Reading a nanobody interface on a bacterial peroxiredoxin

The surface covered by this nanobody belongs to a thioredoxin-dependent peroxiredoxin from Alphaproteobacteria. It consists largely of loops, with parts of helices and strands, and mixes lysines and arginines with exposed hydrophobic side chains.

Target sequence: MAKAAATPKTKAANTKAAKVKTASSSANLPAPGSKAPAFNLPADDGGAVTLKGLVGKKVVLYFYPKDDTPGCTTEAIAFSALKKKFDAAGAVVLGVSKDTVEKHCKFRDKHGLTVRLLSDEGGKMLEAYGAWGEKSLYGRKFMGITRTTFLIDGKGVVSKVWPKVKVNGHAEEVLAAVKEL

Starting nanobody: QVQLQESGGGLVQAGGSLRLSCTTSGFTSNDYFLSWFRQAPGEEREFVGAIDVRSGDTYYADSVKGRFTISRDNAKNTFYLQMNSLKTEDTAVYYCAAVDLTDYDDDYGGTFDYWGQGTQVTVSS

Here is the predicted structure of the unmutated complex.
């Protein structure tokens, strides 16, 4: 009901006090060629996932603002639809947000997602990967998640970074990059 | 479920005043940013002003500064747009909207997740 009225999109670029986007600093993003920051986070399917435990596999980490919002749902479905192709290319796909494991389970079940979802309630992984930073909305400054994707090789080294991701076509672009790695 | 409903629209002469109300329910935190938008025929929606639920701070578009005031009554779960010194260019459908800043996603789909149905304000000369 309430969300049905949000269909019309507000174009912020021409609004007075237009949104001033303050992305996380580029200096805080792990660069290609650098060692990916370690993490140890609970997952929707139980247990903990560590970067160390994924040695030997290509890793796609995609950071997203919140479970079950329109953009985040579209992104998760797109990655899930390509799950078998990612598997065949030797890659695992991990979605990361601040939502609880319980919320991740509900999100997964509601949409039939096949990607793993990691819970970074404390925000430490988000900060380490430069995906947590100051945003501005009509002059109100606040901390938020910037949609960001990392491709990490089997040795734990960052291969490619997509800062400020646009969801449309993104999962396919990431898959292409995985196949070249 | 977050729900928003506007009321208080109508016909008013230029120079007059009108107060809009937005009744809110279903908030799950204090991190909501509550806003008024307006849309004239053939135009895109325009930001009018907002109030941060947690701090009570208010924000306004330049076109309405000094004429419009946003306030909130927690006991009634209602926030208001007091519009003074109305001009014919203020004629529009006015919407209240909300977003939880902890899950703000400006990269897809728009900036606000929840919208009311709108209330017409017509300013006659």
């Amino acid at each position: 009901m309430a969300k049905a009225a949000a269909t019309p999109k507000t174009k912020a670029a021409n609004t007075k006090a237009a949104k001033v986007k303050t992305a996380s600093s580029s200096a805080n993003l792990p660069a290609p060629g650098s060692k990916a920051p370690a993490f140890n986070l609970p997952a929707d399917d139980g247990g903990a996932v560590t970067l160390k435990g994924l040695v030997g596999k290509k890793v796609v980490l995609y950071f997203y603002p919140k479970d079950d919002t329109p953009g985040c749902t579209t992104e998760a479905i797109a990655f899930s639809a390509l799950k078998k192709k990612f598997d065949a290319a030797g890659a695992v796909v991990l979605g990361v947000s601040k939502d609880t494991v319980e919320k991740h389970c509900k999100f997964r079940d509601k949409h039939g997602l096949t990607v793993r979802l990691l819970s970074d309630e404390g925000g430490k992984m988000l900060e380490a990967y430069g995906a947590w930073g100051e945003k501005s909305l009509y002059g109100r400054k606040f901390m938020g998640i910037t949609r960001t994707t990392f491709l990490i090789d089997g040795k734990g080294v960052v291969s490619k970074v997509w800062p400020k991701v646009k969801v449309n076509g993104h999962a396919e672009e990431v898959l292409a990059a995985v196949k070249e790695l | 479920q977050v729900q928003l409903q506007e009321s208080g629209g109508g016909l008013v002469q230029a120079g007059g005043s009108l107060r809009l109300s937005c009744t809110t329910s279903g908030f799950t935190s204090n991190d909501y940013f509550l806003s008024w938008f307006r849309q004239a025929p053939g135009e895109e929606r325009e930001f009018v002003g907002a109030i941060d639920v947690r701090s009570g701070d208010t924000y306004y578009a330049d076109s309405v500064k000094g004429r419009f005031t946003i306030s909130r009554d927690n006991a009634k779960n209602t926030f208001y747009l007091q519009m003074n010194s109305l001009k014919t260019e203020d004629t529009a459908v006015y919407y209240c909207a909300a977003v939880d800043l902890t899950d703000y996603d400006d990269d897809y789909g728009g900036t606000f997740d929840y919208w009311g149905q709108g209330t017409q304000v017509t300013v006659s000369s």

All structures and binding effects were computed rather than measured. Residues are numbered sequentially along each chain, without an antibody scheme. Each step made substitutions in the incumbent, the best binder up to that point.

Step 1. D103G removed a CDR3 aspartate that formed a salt bridge with target Lys66. Predicted affinity went up, and the variant became the incumbent. Gly103 only grazed target Pro65 and Lys66, but the binder shifted and its Asp100 took over the bridge. The original charge was apparently dispensable, and glycine may have let the loop settle better.

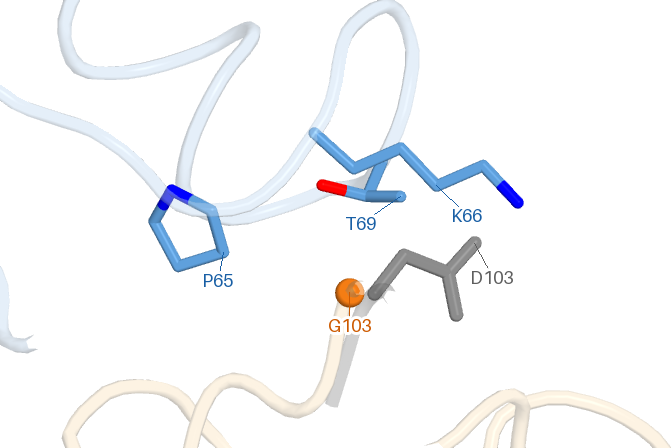
D103G, with the old side chain in gray, the new residue in orange and target Pro65, Lys66 and Thr69 in blue. In every panel, a dashed line is a polar contact in that particular model; the text goes by what most predictions agree on, which may be fewer bonds.

Step 2. D52P/Y104H replaced a CDR2 aspartate paired with target Arg140 and a CDR3 tyrosine lying against target Val20, Leu137 and Phe142. Modeling suggested a large loss of affinity. Pro52 made no lasting contact, while His104 hydrogen-bonded to target Lys135 and kept Phe142 but left Val20 and Leu137. Either the lost salt bridge or the reduced hydrophobic cover could have been responsible.

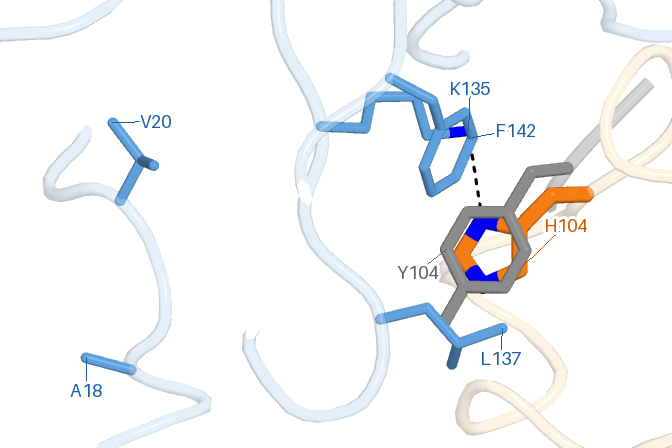
Y104H beside target Val20, Lys135, Leu137 and Phe142.

Step 3. Y59Q/D106S altered a CDR2 tyrosine resting on target Gly139 and Arg140, and a CDR3 aspartate bridged to target Lys135. With both applied, binding was expected to go down. Gln59 moved to target Tyr138, and Ser106 hardly reached Lys135. The new pose also brought binder Arg54 near target Arg140, possibly adding repulsion to the lost contacts.

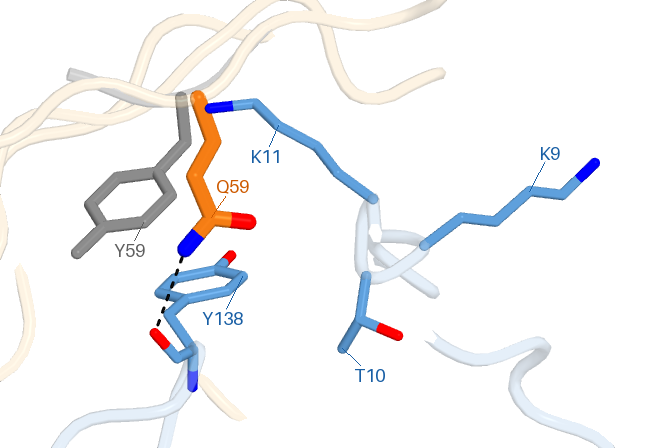
Y59Q near target Lys9, Thr10, Lys11 and Tyr138, with the old binder overlaid on the new pose.

Step 4. D52Y/Y108R changed the partner of target Arg140 and a CDR3 tyrosine that covered target Pro70, Gly71 and Val167 and hydrogen-bonded to Thr74. Versus the incumbent, the variant was predicted to bind worse. Tyr52 still touched Arg140 but could not pair with its charge, and Arg108 merely brushed Gly71. A more positive binder probably suited this basic surface poorly.

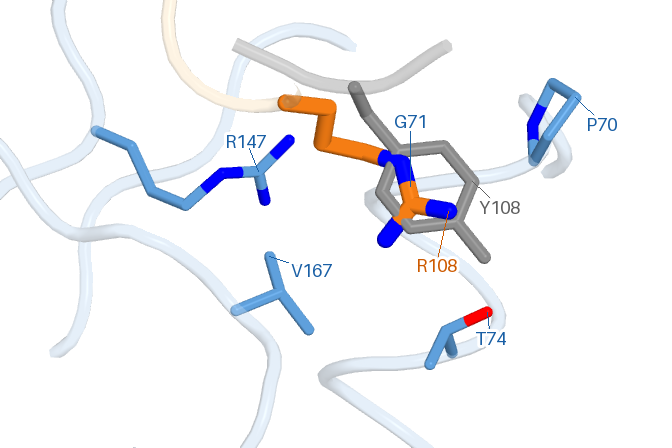
Y108R with target Pro70, Gly71, Thr74 and Val167.

Step 5. T102S/D107Q replaced two CDR3 residues, a threonine that skimmed target Pro65 and an aspartate paired with target Lys166. Predicted affinity rose, and both substitutions were carried forward. Ser102 hydrogen-bonded to target Lys66, while Gln107 lay along target Thr146, Arg147 and Lys164 and hydrogen-bonded to the backbone of Arg147 and Val165. Together these bonds plausibly outweighed the lost salt bridge.

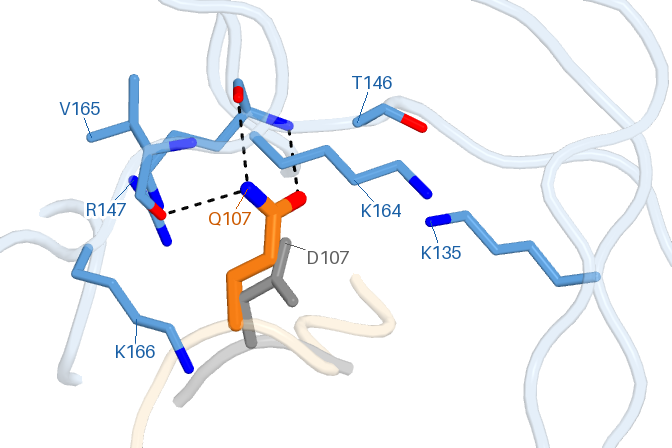
D107Q among target Thr146, Arg147, Lys164, Val165 and Lys166.

Step 6. N30D/T111I changed a CDR1 asparagine without a stable target contact and a CDR3 threonine touching target Leu137. In the model, the binder lost affinity. Asp30 remained unengaged and Ile111 still touched Leu137, so local contacts did not explain the result. Elsewhere, the shifted pose separated binder Phe37 from target Tyr138 and binder Tyr104 from Leu137.

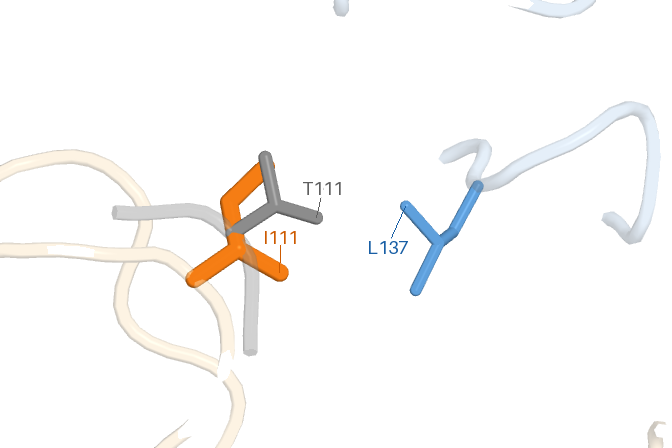
T111I next to target Leu137.

Step 7. G103A/T111Q replaced the glycine near target Pro65 and Lys66 and the threonine on target Leu137. With this pair applied, computed binding went up, making it the incumbent. Ala103 nestled against Lys66 and Gln111 retained Leu137, although binder Asp100 lost its bridge to Lys66. The added methyl may have improved the fit, but neither substitution was tested alone.

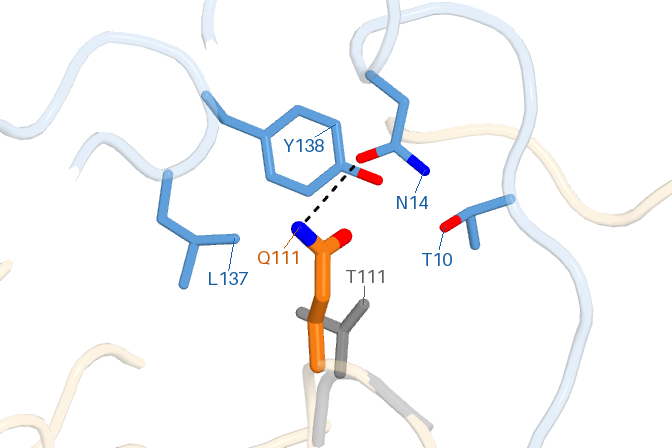
T111Q with target Thr10, Asn14, Leu137 and Tyr138.

Step 8. D105W/D106E changed two CDR3 aspartates. The first touched target Pro65 and formed a salt bridge with Arg147, and the second lightly contacted target Lys21 and Lys135. Against the incumbent, predicted binding was far worse. Trp105 lay against target Gly71, Arg147 and Val167, and Glu106 paired with Lys135, but binder Gln107 lost its hold on Arg147. The bulky indole probably disturbed that neighbor while also removing a charge pair.

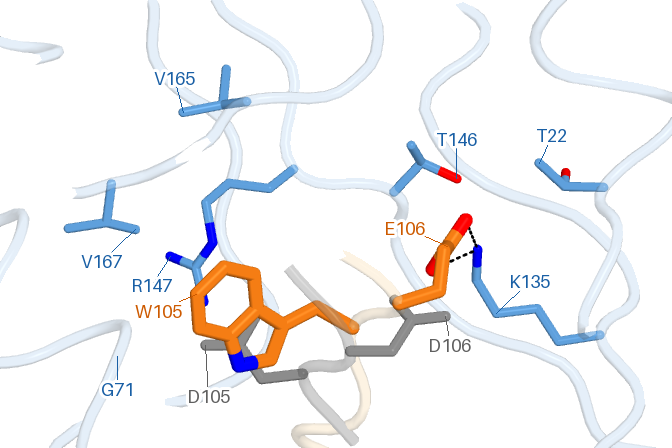
D105W/D106E with target Gly71, Lys135, Arg147 and Val167.

Step 9. Y108A removed the ring that covered target Pro70, Gly71 and Val167, along with the hydroxyl bonded to Thr74. Predicted affinity went down. Ala108 made only glancing contacts with target Gly71, Arg147 and Val167. Because the pose held, the loss most likely reflected the tyrosine's own packing and hydrogen bond.

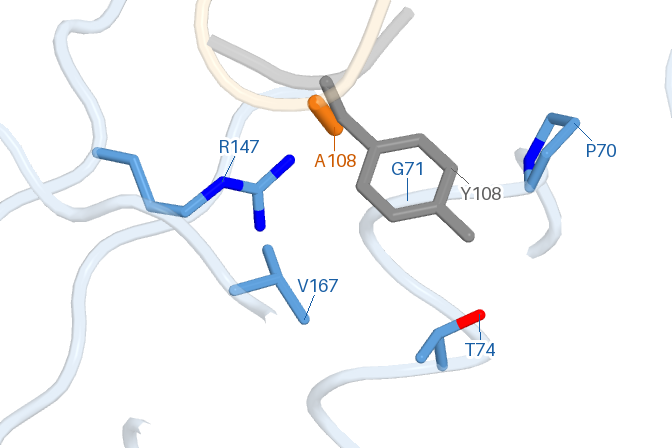
Y108A facing target Pro70, Gly71, Thr74 and Val167.

Step 10. F33K/D105S replaced a CDR1 phenylalanine on target Leu137 and Arg140, and the aspartate paired with target Arg147. Modeling indicated a large drop in affinity. No reliable pose emerged, so new contacts could not be assigned. A lysine beside Arg140 and the loss of the acid facing Arg147 were both plausible causes.

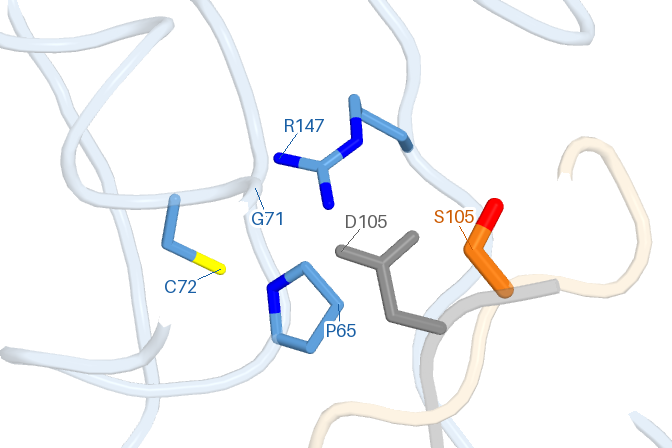
D105S with target Pro65, Gly71, Cys72 and Arg147.

Step 11. Y104V shortened the side chain spanning target Lys135, Leu137 and Phe142. Once it was applied, binding was expected to fall. Val104 touched target Val20 and Phe142 and made a backbone hydrogen bond to Lys135, but missed Leu137, and the pose moved. Histidine had also missed Leu137, suggesting that tyrosine's reach mattered.

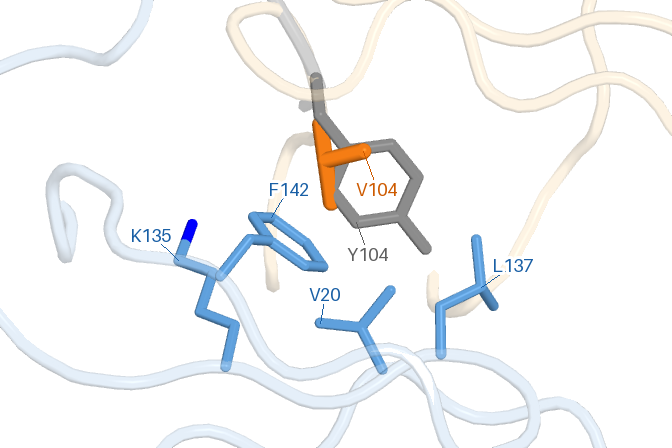
Y104V beside target Val20, Lys135, Leu137 and Phe142.

Step 12. S102F/A103D changed the serine and alanine that both engaged target Lys66. The variant was predicted to bind much worse than the incumbent. Phe102 leaned on Lys66 without a hydrogen bond, while Asp103 hydrogen-bonded to target Thr69 and Gly71 and paired with Arg147. These gains may have pulled the loop out of register, since binder Asp105 left target Pro65 and binder Gln107 lost its bond to the Arg147 backbone.

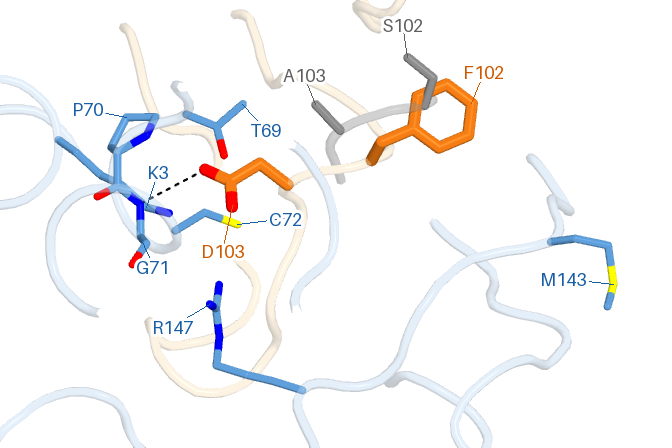
S102F/A103D near target Thr69, Pro70, Gly71 and Arg147.

Step 13. D105F replaced only the aspartate contacting target Pro65 and Arg147. Predicted affinity fell sharply, and the binder could not be placed with confidence. This single substitution showed that changing position 105 could suffice for a large loss, probably because a bulky neutral ring cannot pair with arginine as a carboxylate does.

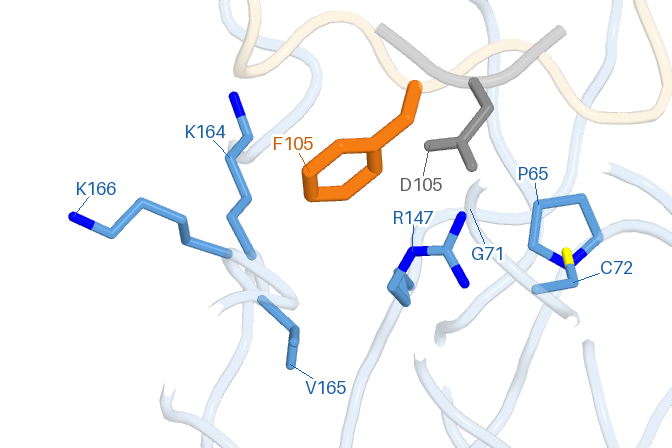
D105F with target Pro65, Gly71, Cys72 and Arg147.

Step 14. L101A/G109H altered a CDR3 leucine against target Arg140 and Phe142, and a glycine with no persistent contact. Modeling suggested that the binder lost a great deal of affinity. Ala101 kept only Phe142, His109 found no partner, and binder Asp52 lost its packing against Arg140. Both the smaller side chain and the loss of glycine's flexibility may have contributed.

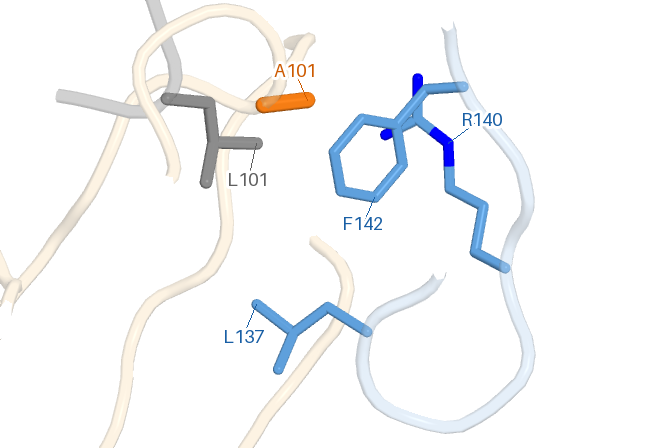
L101A beside target Leu137, Arg140 and Phe142.

Step 15. F112I replaced a CDR3 ring seated on target Leu137 and Tyr138. With it applied, computed binding went down steeply. Ile112 held no stable contact, and in the altered pose binder Leu101 left target Arg140 and binder Gln111 left Leu137. Hydrophobicity alone seemed insufficient here without the ring's size and flat shape.

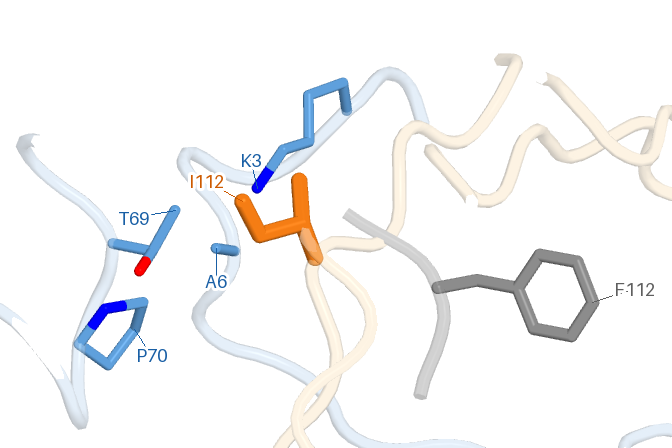
F112I with target Lys3, Ala6, Thr69 and Pro70, the old binder superimposed on the new pose.

Step 16. D105W/Y108S changed the partner of target Arg147 and the tyrosine over target Pro70, Gly71 and Val167. Relative to the incumbent, modeled binding was far weaker. Trp105 touched Arg147 without a salt bridge, Ser108 was disengaged, and binder Gln107 again let go of Arg147. Two anchors had probably been lost at once.

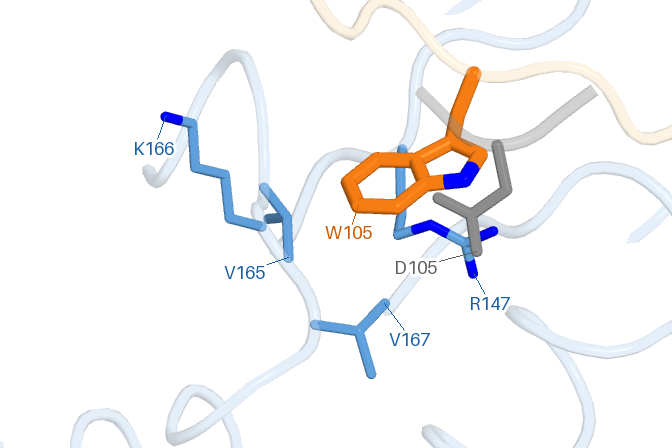
D105W near target Arg147, Val165, Lys166 and Val167, with the old binder overlaid on the new pose.

Step 17. Y108H/G110L replaced that same tyrosine and a CDR3 glycine lacking any regular target contact. Predicted affinity dropped greatly. Neither new residue engaged the target steadily, and binder Gln107 traded its backbone partners, target Arg147 and Val165, for Val167. Histidine may have been too short, and leucine may have distorted the loop.

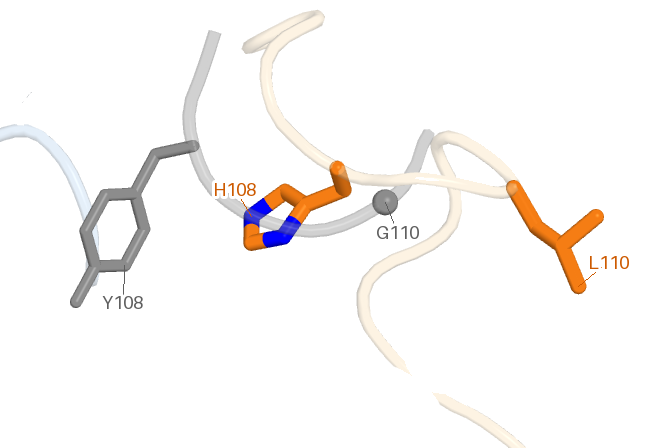
Y108H/G110L, with the old binder overlaid on the new pose and no target residue near enough to draw.

The best design was the incumbent from step 7, carrying T102S/D103A/D107Q/T111Q relative to the start. It was predicted to bind far better than the starting nanobody, with a confidently modeled interface.

Final nanobody: QVQLQESGGGLVQAGGSLRLSCTTSGFTSNDYFLSWFRQAPGEEREFVGAIDVRSGDTYYADSVKGRFTISRDNAKNTFYLQMNSLKTEDTAVYYCAAVDLSAYDDQYGGQFDYWGQGTQVTVSS

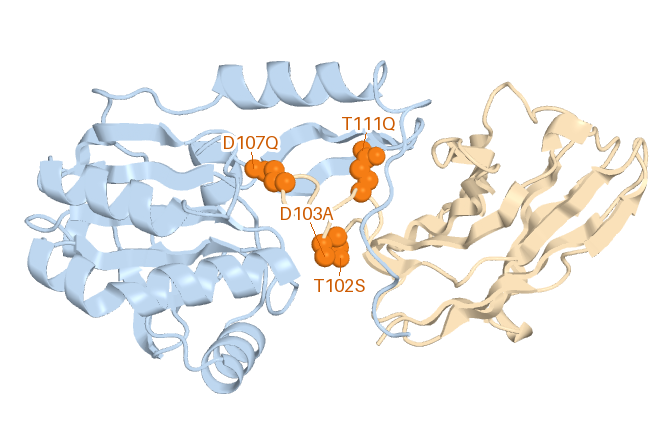
The whole final complex, with the target pale blue, the binder pale orange and side chains that differ from the start as orange spheres.

For this target, the predictions favored an interface carried mainly by CDR3. Single substitutions supported Asp105 opposite target Arg147 and three aromatic residues: Tyr104 across target Leu137 and Phe142, Tyr108 over target Pro70 and Val167, and Phe112 on target Leu137 and Tyr138. Paired substitutions gave less direct support to small neutral residues at binder positions 102 and 103 beside target Lys66, Gln107 bonding to the target backbone, and Gln111 on target Leu137. The same caution applied to binder Phe33, Asp52, Tyr59 and Leu101, which surrounded target Arg140.

The predictions disfavored shrinking the aromatics, putting a large ring at binder position 105, and variants that drew Gln107 away from the backbone of target Arg147. They also disfavored aspartate at binder position 103 despite its salt bridges: even on a basic surface, an acid appeared to help only where the rest of the loop could accommodate it.